# Designing a minibinder for a YCII-related domain protein

Target, a YCII-related domain-containing protein from Erwinia tracheiphila (possibly one domain of it): MYIVSLSYTRPMADVEALLDAHHNWLDHYFSNGIFLAAGWKDPHTGGVIITCDIDRDQLDAILTENAFTAVASYEVTKPA

Binder, the 69-residue starting minibinder: SEERRRELRKILKILLYILVRVLGGDEDEEEDIERFHFYIREDLTEEELIEIIRVIIRLIIERIEERSN

Here is the predicted structure of the unmutated complex.
Amino acid sequence: MYIVSLSYTRPMADVEALLDAHHNWLDHYFSNGIFLAAGWKDPHTGGVIITCDIDRDQLDAILTENAFTAVASYEVTKPA
Amino acid sequence: SEERRRELRKILKILLYILVRVLGGDEDEEEDIERFHFYIREDLTEEELIEIIRVIIRLIIERIEERSN
């Protein structure tokens, strides 16, 4: 199980321009069961995604698909 | 049990709130909880919810201990 944290590195206007693509990405991976839960705060200062236990290479590929890679940094943690 | 799952989902929401605040370094504004949003899959079992809760608590503790050192 992974915890993925996102922290925004760009102004909110840049983030808002990518929201539709980001939401489509979330919908896809929640629908296929890879994402389990998420939490975030307004205004968008950051958020977390909880994922099931997949290969790390698969997770990294999934994260690369996220439009928010252009406006956020992320950290992956796998607590024991 | 449906009641148990409902309680675990409430706990998970609280833990997600705490985790986002700990990771963001903003721990002082209780009034902002209404600006906090969650999504938790409806079909998670009791066992899956317990596992997620355990994982989040461990990360919260690790981040708090790092700040104390």

## The site at the start

The target offers a strand running from L36 to K41, with K41 and D42 at its far end. Beside it lie the apolar residues V48 and I50, then M1, I3 and P79, with the acid E75 close by. F30, on a target helix, sits near L36.

The binder meets this surface with two helices and a short strand. Binder residues H37 and Y39 pair backbone to backbone with target residues W40 and A38. Helix 1 places L16, L19 and V20 near I50, V48 and K41. Helix 2 sets I52, V55 and L59 against M1, I3 and their neighbours. In the loop after the strand, R41 reaches F30, L36 and G33.

The structures and the changes in binding described here all come from a prediction model's calculations; none has been measured in a laboratory. Each round compares a changed binder with the incumbent, the best design so far.

## The loop beside F30 and L36

Q: The first incumbent is the starting design. What happens when its loop takes R41→E and L44→F together?

A: Computed binding goes down sharply, and the incumbent stays. R41 lies against F30 and L36, and its side chain hydrogen-bonds to the backbone of G33. E41 keeps the backbone pairing with L36 and some contact there, but loses F30 and G33. F44 still rests on L36, as L44 did. Swapping a positive charge for a negative one may be what hurts, but the two substitutions cannot be separated.

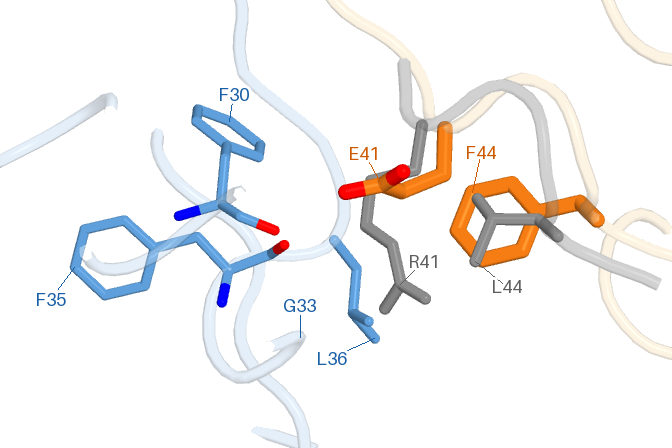
R41→E and L44→F near target residues F30, G33, F35 and L36, with the old side chains gray, the new ones orange and the target's residues blue. These views use one predicted model apiece and draw its polar contacts as dashes; the discussion ignores those that don't recur across predictions.

## Helix 1 and the outer edge

Q: V20 on helix 1 touches K41 and V48. What does one extra carbon do in V20→L?

A: Predicted binding is improved, and L20 joins the incumbent. The leucine gives up K41 but keeps V48 and adds G39, W40 and G47. Binder residue F36 loses its contacts with G39 and W40 in the same model. A likely reason for the gain is that the larger apolar side chain covers more of the target's apolar surface.

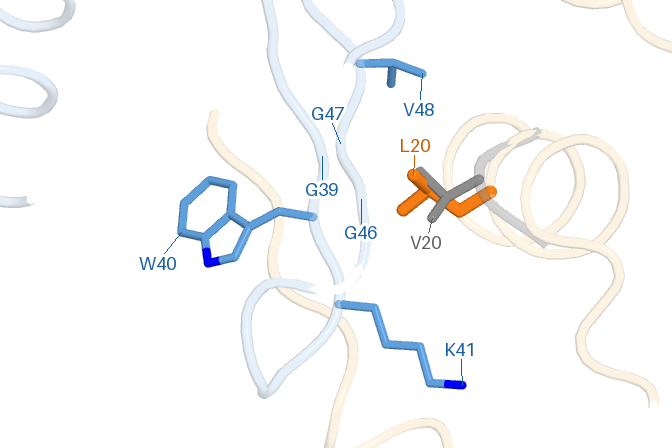
V20→L beside target residues G39, W40, K41, G46, G47 and V48.

Q: On helix 2, E47 has no steady contact with the target. Does shortening it, E47→D, matter?

A: Predicted binding is essentially unchanged, so the incumbent stays. D47 has no steady target contact either. The charge is the same and only the length differs, which fits a position that seems to lie outside the interface.

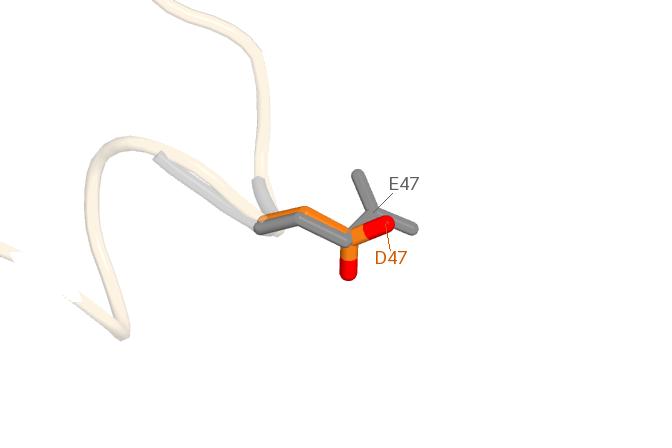
E47→D on helix 2, with no target residue close enough to be drawn.

Q: What if L20 becomes aromatic and a nearby loop acid becomes apolar, as L20→Y with E29→I?

A: The pair is predicted to impair binding, and L20 and E29 remain. Y20 gains a hydrogen bond to T45 and touches K41 and G47, but it loses G39, W40 and V48. E29 had only a faint contact with K41, and I29 has none. Elsewhere, L19 loses V48 and I52 loses I50. The polar hydroxyl may suit this largely apolar patch less well than leucine does, though the substitutions were made together.

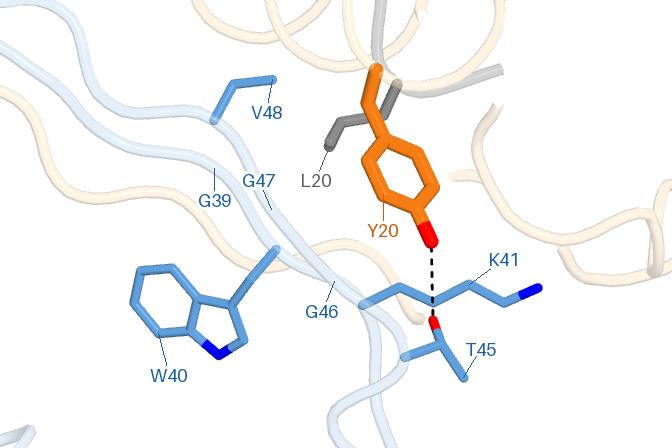
L20→Y beside target residues G39, W40, K41, T45, G46, G47 and V48.

## The strand against W40 and D42

Q: H37 pairs with W40 through its backbone, lies against W40, and hydrogen-bonds to D42. Can proline stand there, as H37→P?

A: It is predicted to be severely damaging, and H37 stays. P37 keeps only a slight contact with G39. The disturbance spreads: R35 loses its backbone pairing with D42, and L19 loses V48. Proline has no backbone N–H, so it is probably a poor partner in a strand pairing.

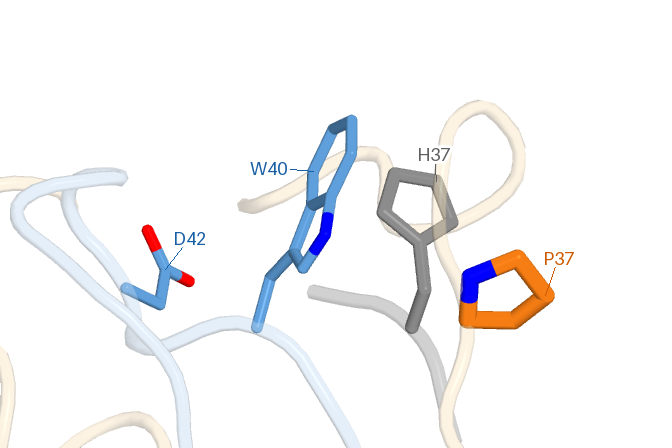
H37→P beside target residues W40 and D42.

Q: D26 forms a salt bridge with K41, and F36 rests on K41. What follows from D26→E and F36→Y together?

A: The pair is predicted to be tolerated, with about the same result as the incumbent, which stays. E26 loses the salt bridge, while Y36 keeps its contact with K41. Perhaps a charge pair at the edge of the site adds little, but a small loss at one position could also be hidden by a small gain at the other.

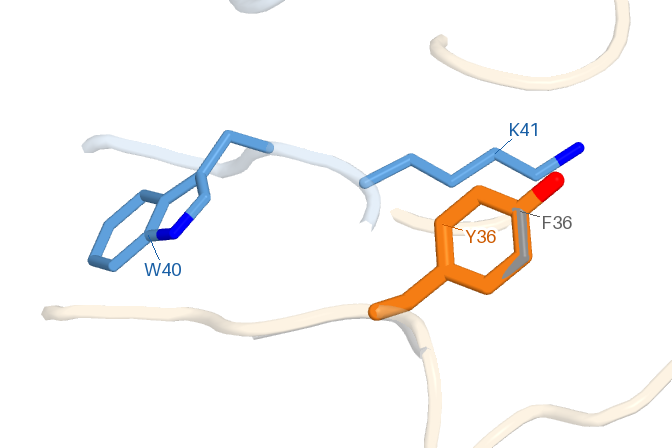
F36→Y beside target residues W40 and K41.

Q: Now two neighbours on the strand change, H37→V and F38→E. How does the strand cope?

A: Computed binding goes down by a large margin, and the incumbent keeps both residues. V37 loses the backbone pairing with W40, the packing there and the hydrogen bond to D42. E38 pairs with A38 through its backbone and lies against W40, where F38 had only light contacts. R35 again loses its pairing with D42. Losing the polar side chain at 37 may contribute, but this round cannot divide the blame.

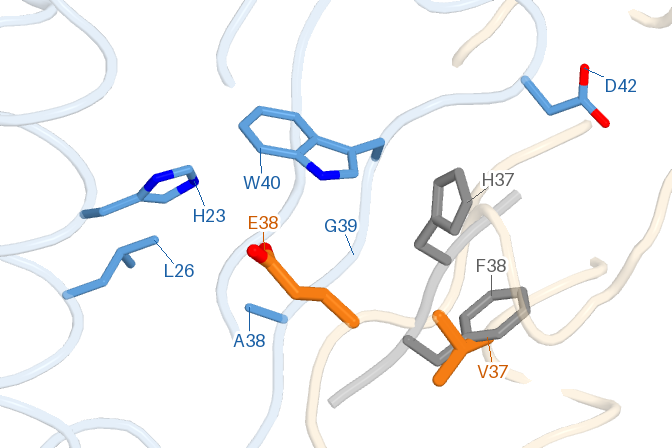
H37→V and F38→E near target residues H23, L26, A38, G39, W40 and D42.

Q: F38 on its own makes only light contact with A38, G39 and W40. Is it safe to trim it, F38→V?

A: No: predicted binding is greatly reduced, and F38 stays. V38 still lightly touches A38 and G39, so the direct contacts hardly explain so large a drop. Further off, L19 loses V48, E51 loses M1 and I52 loses I50. The bulky aromatic ring may matter more to the binder's own shape than to the target, but that is only an inference.

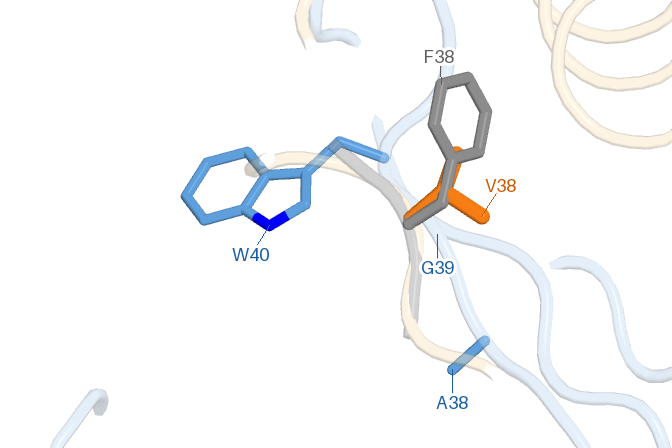
F38→V beside target residues A38, G39 and W40.

## The apolar faces of the helices

Q: Can larger aromatic residues fill more of the site, with L23→W on helix 1 and I52→Y on helix 2?

A: The combination is predicted to be strongly damaging, and the incumbent stays. W23 gains contacts with I3 and S5 and hydrogen bonds to S5 and E75, where L23 only skimmed S5 and V48. Y52 keeps M1 and L36 but loses I50. Since W23 makes more contacts, not fewer, the contacts alone do not explain the result. Crowding by the added bulk is one possibility.

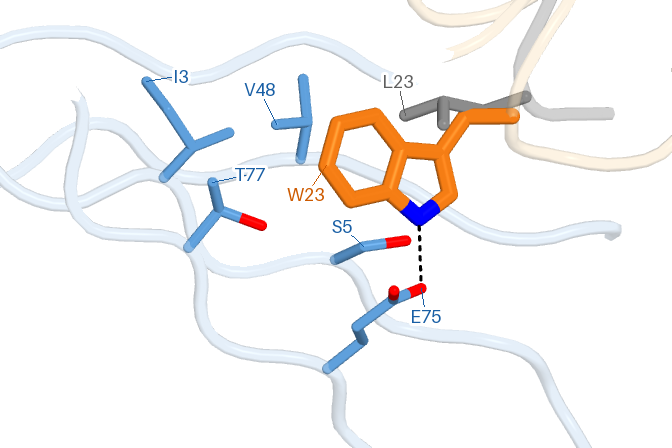
L23→W beside target residues I3, S5, V48, E75 and T77.

Q: L16 sits against I50. What do L16→Y and F36→Q do together?

A: Computed binding goes down heavily, and neither substitution is kept. Y16 hydrogen-bonds to the backbone of G39 and touches G39 and V48, but leaves I50. Q36 trades F36's contact with K41 for a faint one with W40. L19 also loses V48, and R35 loses its backbone pairing with D42. Both changes put polar groups where apolar side chains had been, which may be the trouble, but the round does not say at which position.

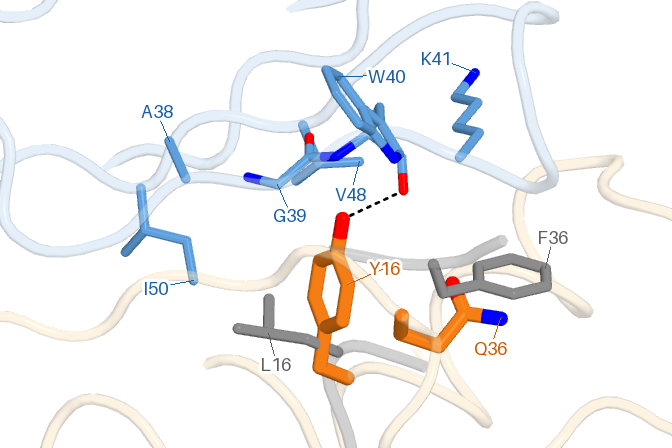
L16→Y and F36→Q near target residues A38, G39, W40, K41, V48 and I50.

Q: What if position 16 stays apolar but grows, in L16→F alone?

A: It is predicted to impair binding badly, so L16 stays. F16 keeps I50 and adds A37, A38, G39 and V48. Even so, L19 loses V48, L20 loses G47, and the R35 pairing with D42 disappears, while L20 and L23 move onto K41. The phenylalanine is probably too bulky here, gaining its own contacts at its neighbours' expense.

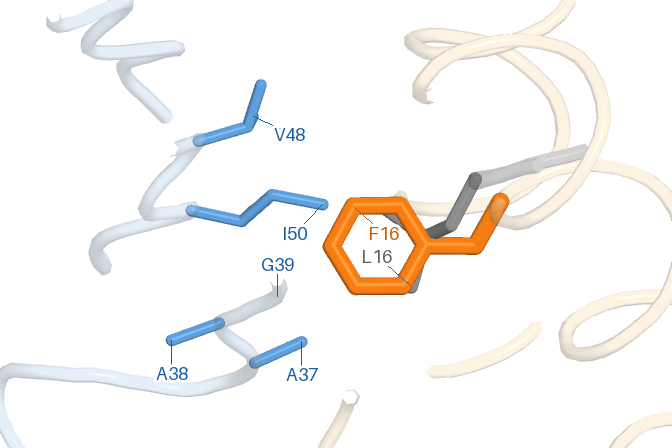
L16→F beside target residues A37, A38, G39, V48 and I50.

## The strand and its loop, side chain by side chain

Q: Isoleucine is well suited to strands. Can it replace the histidine, as H37→I?

A: Predicted binding is reduced, and H37 holds its place. I37 keeps the backbone pairing with W40 and the packing there, and it also lies against D42. What goes is the side chain's hydrogen bond to D42, and R35 loses its packing on D42 as well. An apolar side chain cannot replace that polar link to an acid, which may account for the loss.

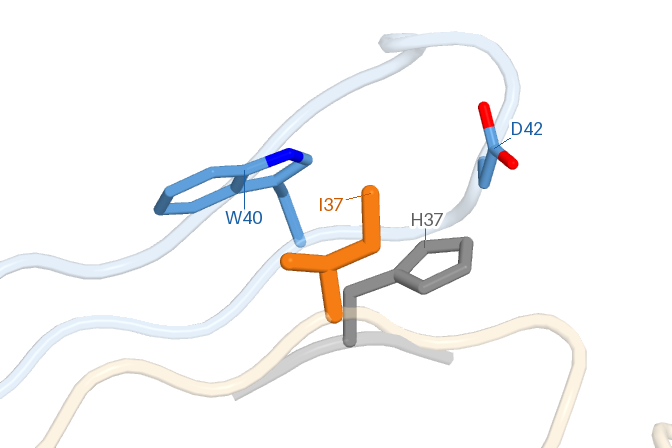
H37→I beside target residues W40 and D42.

Q: Y39 lies against F30 and pairs with A38 through its backbone. What does Y39→D change?

A: The substitution is predicted to be damaging, and the incumbent keeps Y39. D39 preserves the backbone pairing but loses F30, touching W40 instead. A small, charged side chain is a poor match for aromatic F30, so the lost aromatic contact is a reasonable explanation.

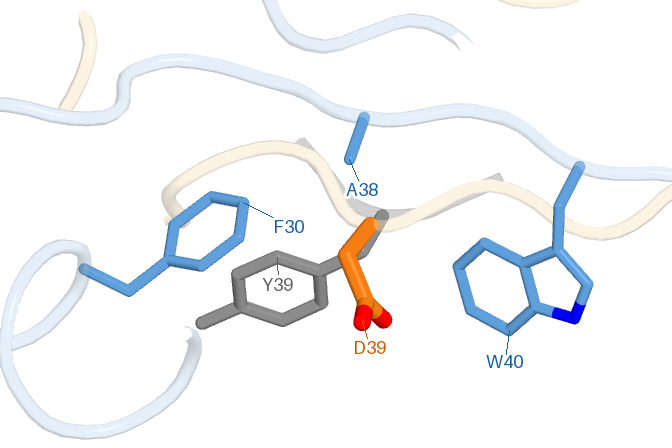
Y39→D beside target residues F30, A38 and W40.

Q: In the loop, how much depends on the charge of R41 when it changes alone, R41→Q?

A: Very little, it seems: predicted binding is about the same, and the incumbent stays. Q41 still lies against F30 and L36 and keeps the backbone pairing with L36. Its side chain hydrogen-bonds to the backbone of F30 rather than G33. One polar contact replaces another, which fits the flat result.

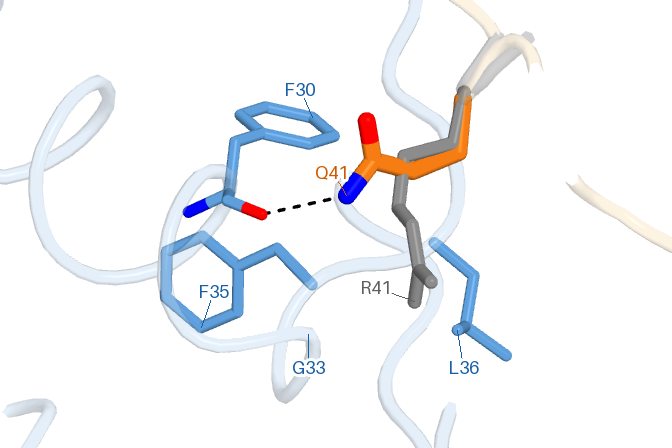
R41→Q beside target residues F30, G33, F35 and L36.

Q: F36→Y appeared earlier with a partner. What does it do alone?

A: It is predicted to be tolerated, with no clear change from the incumbent, which keeps F36. Both side chains rest on K41. The aromatic ring is common to the two, and the added hydroxyl makes no new target contact. This suggests that D26→E was not hiding a large effect in the earlier pair.

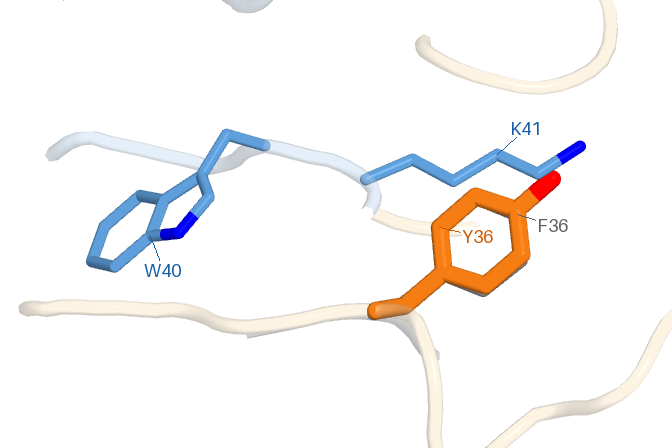
F36→Y beside target residues W40 and K41.

## Helix faces and the rim

Q: Does a flexible apolar side chain do better on the helices, with L16→M and R58→M?

A: Predicted binding is much reduced, and the incumbent stays. M16 leaves I50 for A37, and M58 keeps only slight contact with P79 and A80, where R58 had sat firmly. L19 loses V48 and R35 loses its pairing with D42, as with F16. Methionine may fill the space near I50 less well than leucine, though R58→M could share the blame.

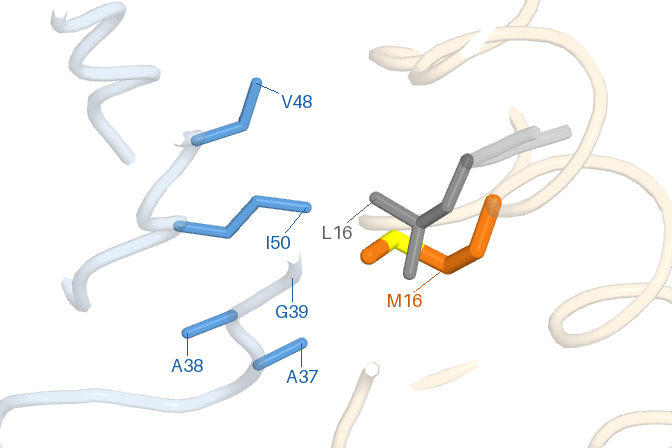
L16→M beside target residues A37, A38, G39, V48 and I50.

Q: E29 has only a faint contact with K41. Does its charge matter, in E29→Q?

A: Apparently not: computed binding stays level, and E29 remains. Q29 makes no steady contact with the target. Removing a charge that hardly meets K41 would be expected to cost little.

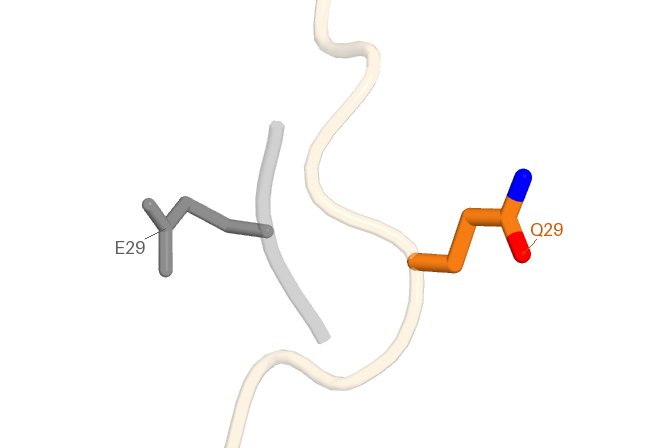
E29→Q, with the old binder laid onto the new pose and no target residue close enough to be drawn.

Q: What if the loop side chain is cut short while helix 2 gains a charge, R41→A with L59→R?

A: The pair is predicted to be advantageous, and both substitutions enter the incumbent. A41 loses F30 and G33 but keeps L36, including the backbone pairing. R59 keeps L59's contacts with I3 and T77, adds P79, and forms a salt bridge with E75 and a hydrogen bond to T77. R63 loses its own salt bridge with E75. Placing a positive charge by an acid is a plausible source of the gain, but neither substitution was tested alone.

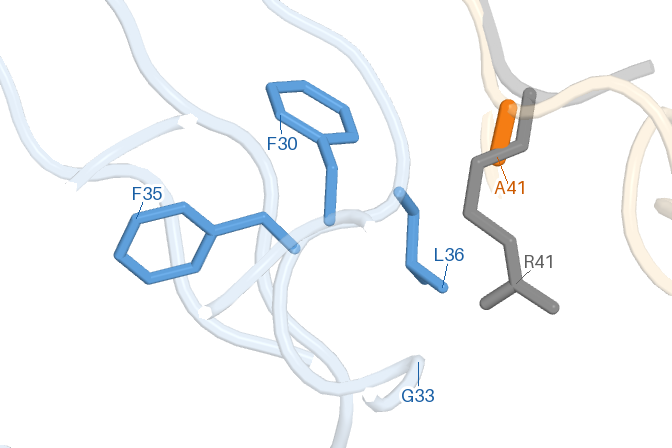
R41→A beside target residues F30, G33, F35 and L36.

## What this target wants from a binder

The best design overall is the starting binder with V20→L, R41→A and L59→R, and it is predicted to bind better than the start.

Final binder: SEERRRELRKILKILLYILLRVLGGDEDEEEDIERFHFYIAEDLTEEELIEIIRVIIRRIIERIEERSN

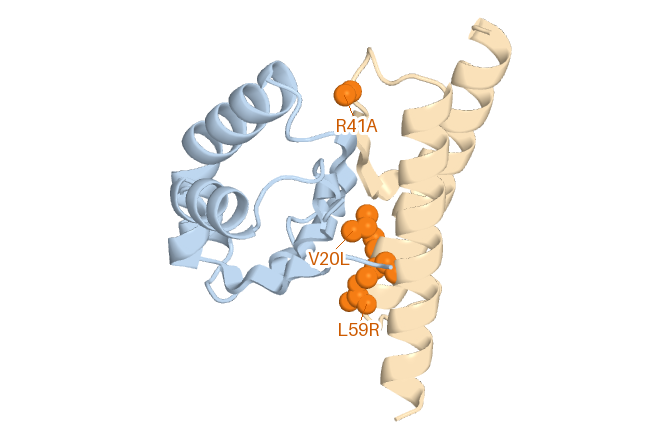
The whole final complex, with the target pale blue, the binder pale orange and the side chains that differ from the start shown as orange spheres.

Against V48, I50 and the glycines beside them, the predictions favor leucine on helix 1. At position 20 it outdoes valine, and tyrosine fares worse, though only in a pair. At position 16 phenylalanine alone is strongly unfavorable; tyrosine and methionine also fail, each with a partner. More contacts for one residue are no guarantee of a better design.

Along the strand, the predictions favor H37, which combines backbone pairing with W40 and a polar link to D42. Proline and isoleucine both do worse there. Y39 suits F30, and an acid does not. F38 should stay large and aromatic even though it hardly meets the target, while position 36 accepts either phenylalanine or tyrosine over K41.

Near E75, an arginine at position 59 looks promising, with the doubt that it arrived alongside R41→A. Position 41 tolerates glutamine, and alanine appears in the best design; glutamate there is best avoided, though it was tried only with L44→F. Positions 29 and 47 contribute little, so the predictions favor spending effort elsewhere: on apolar fit along helix 1, an intact strand, and charges placed opposite the target's own.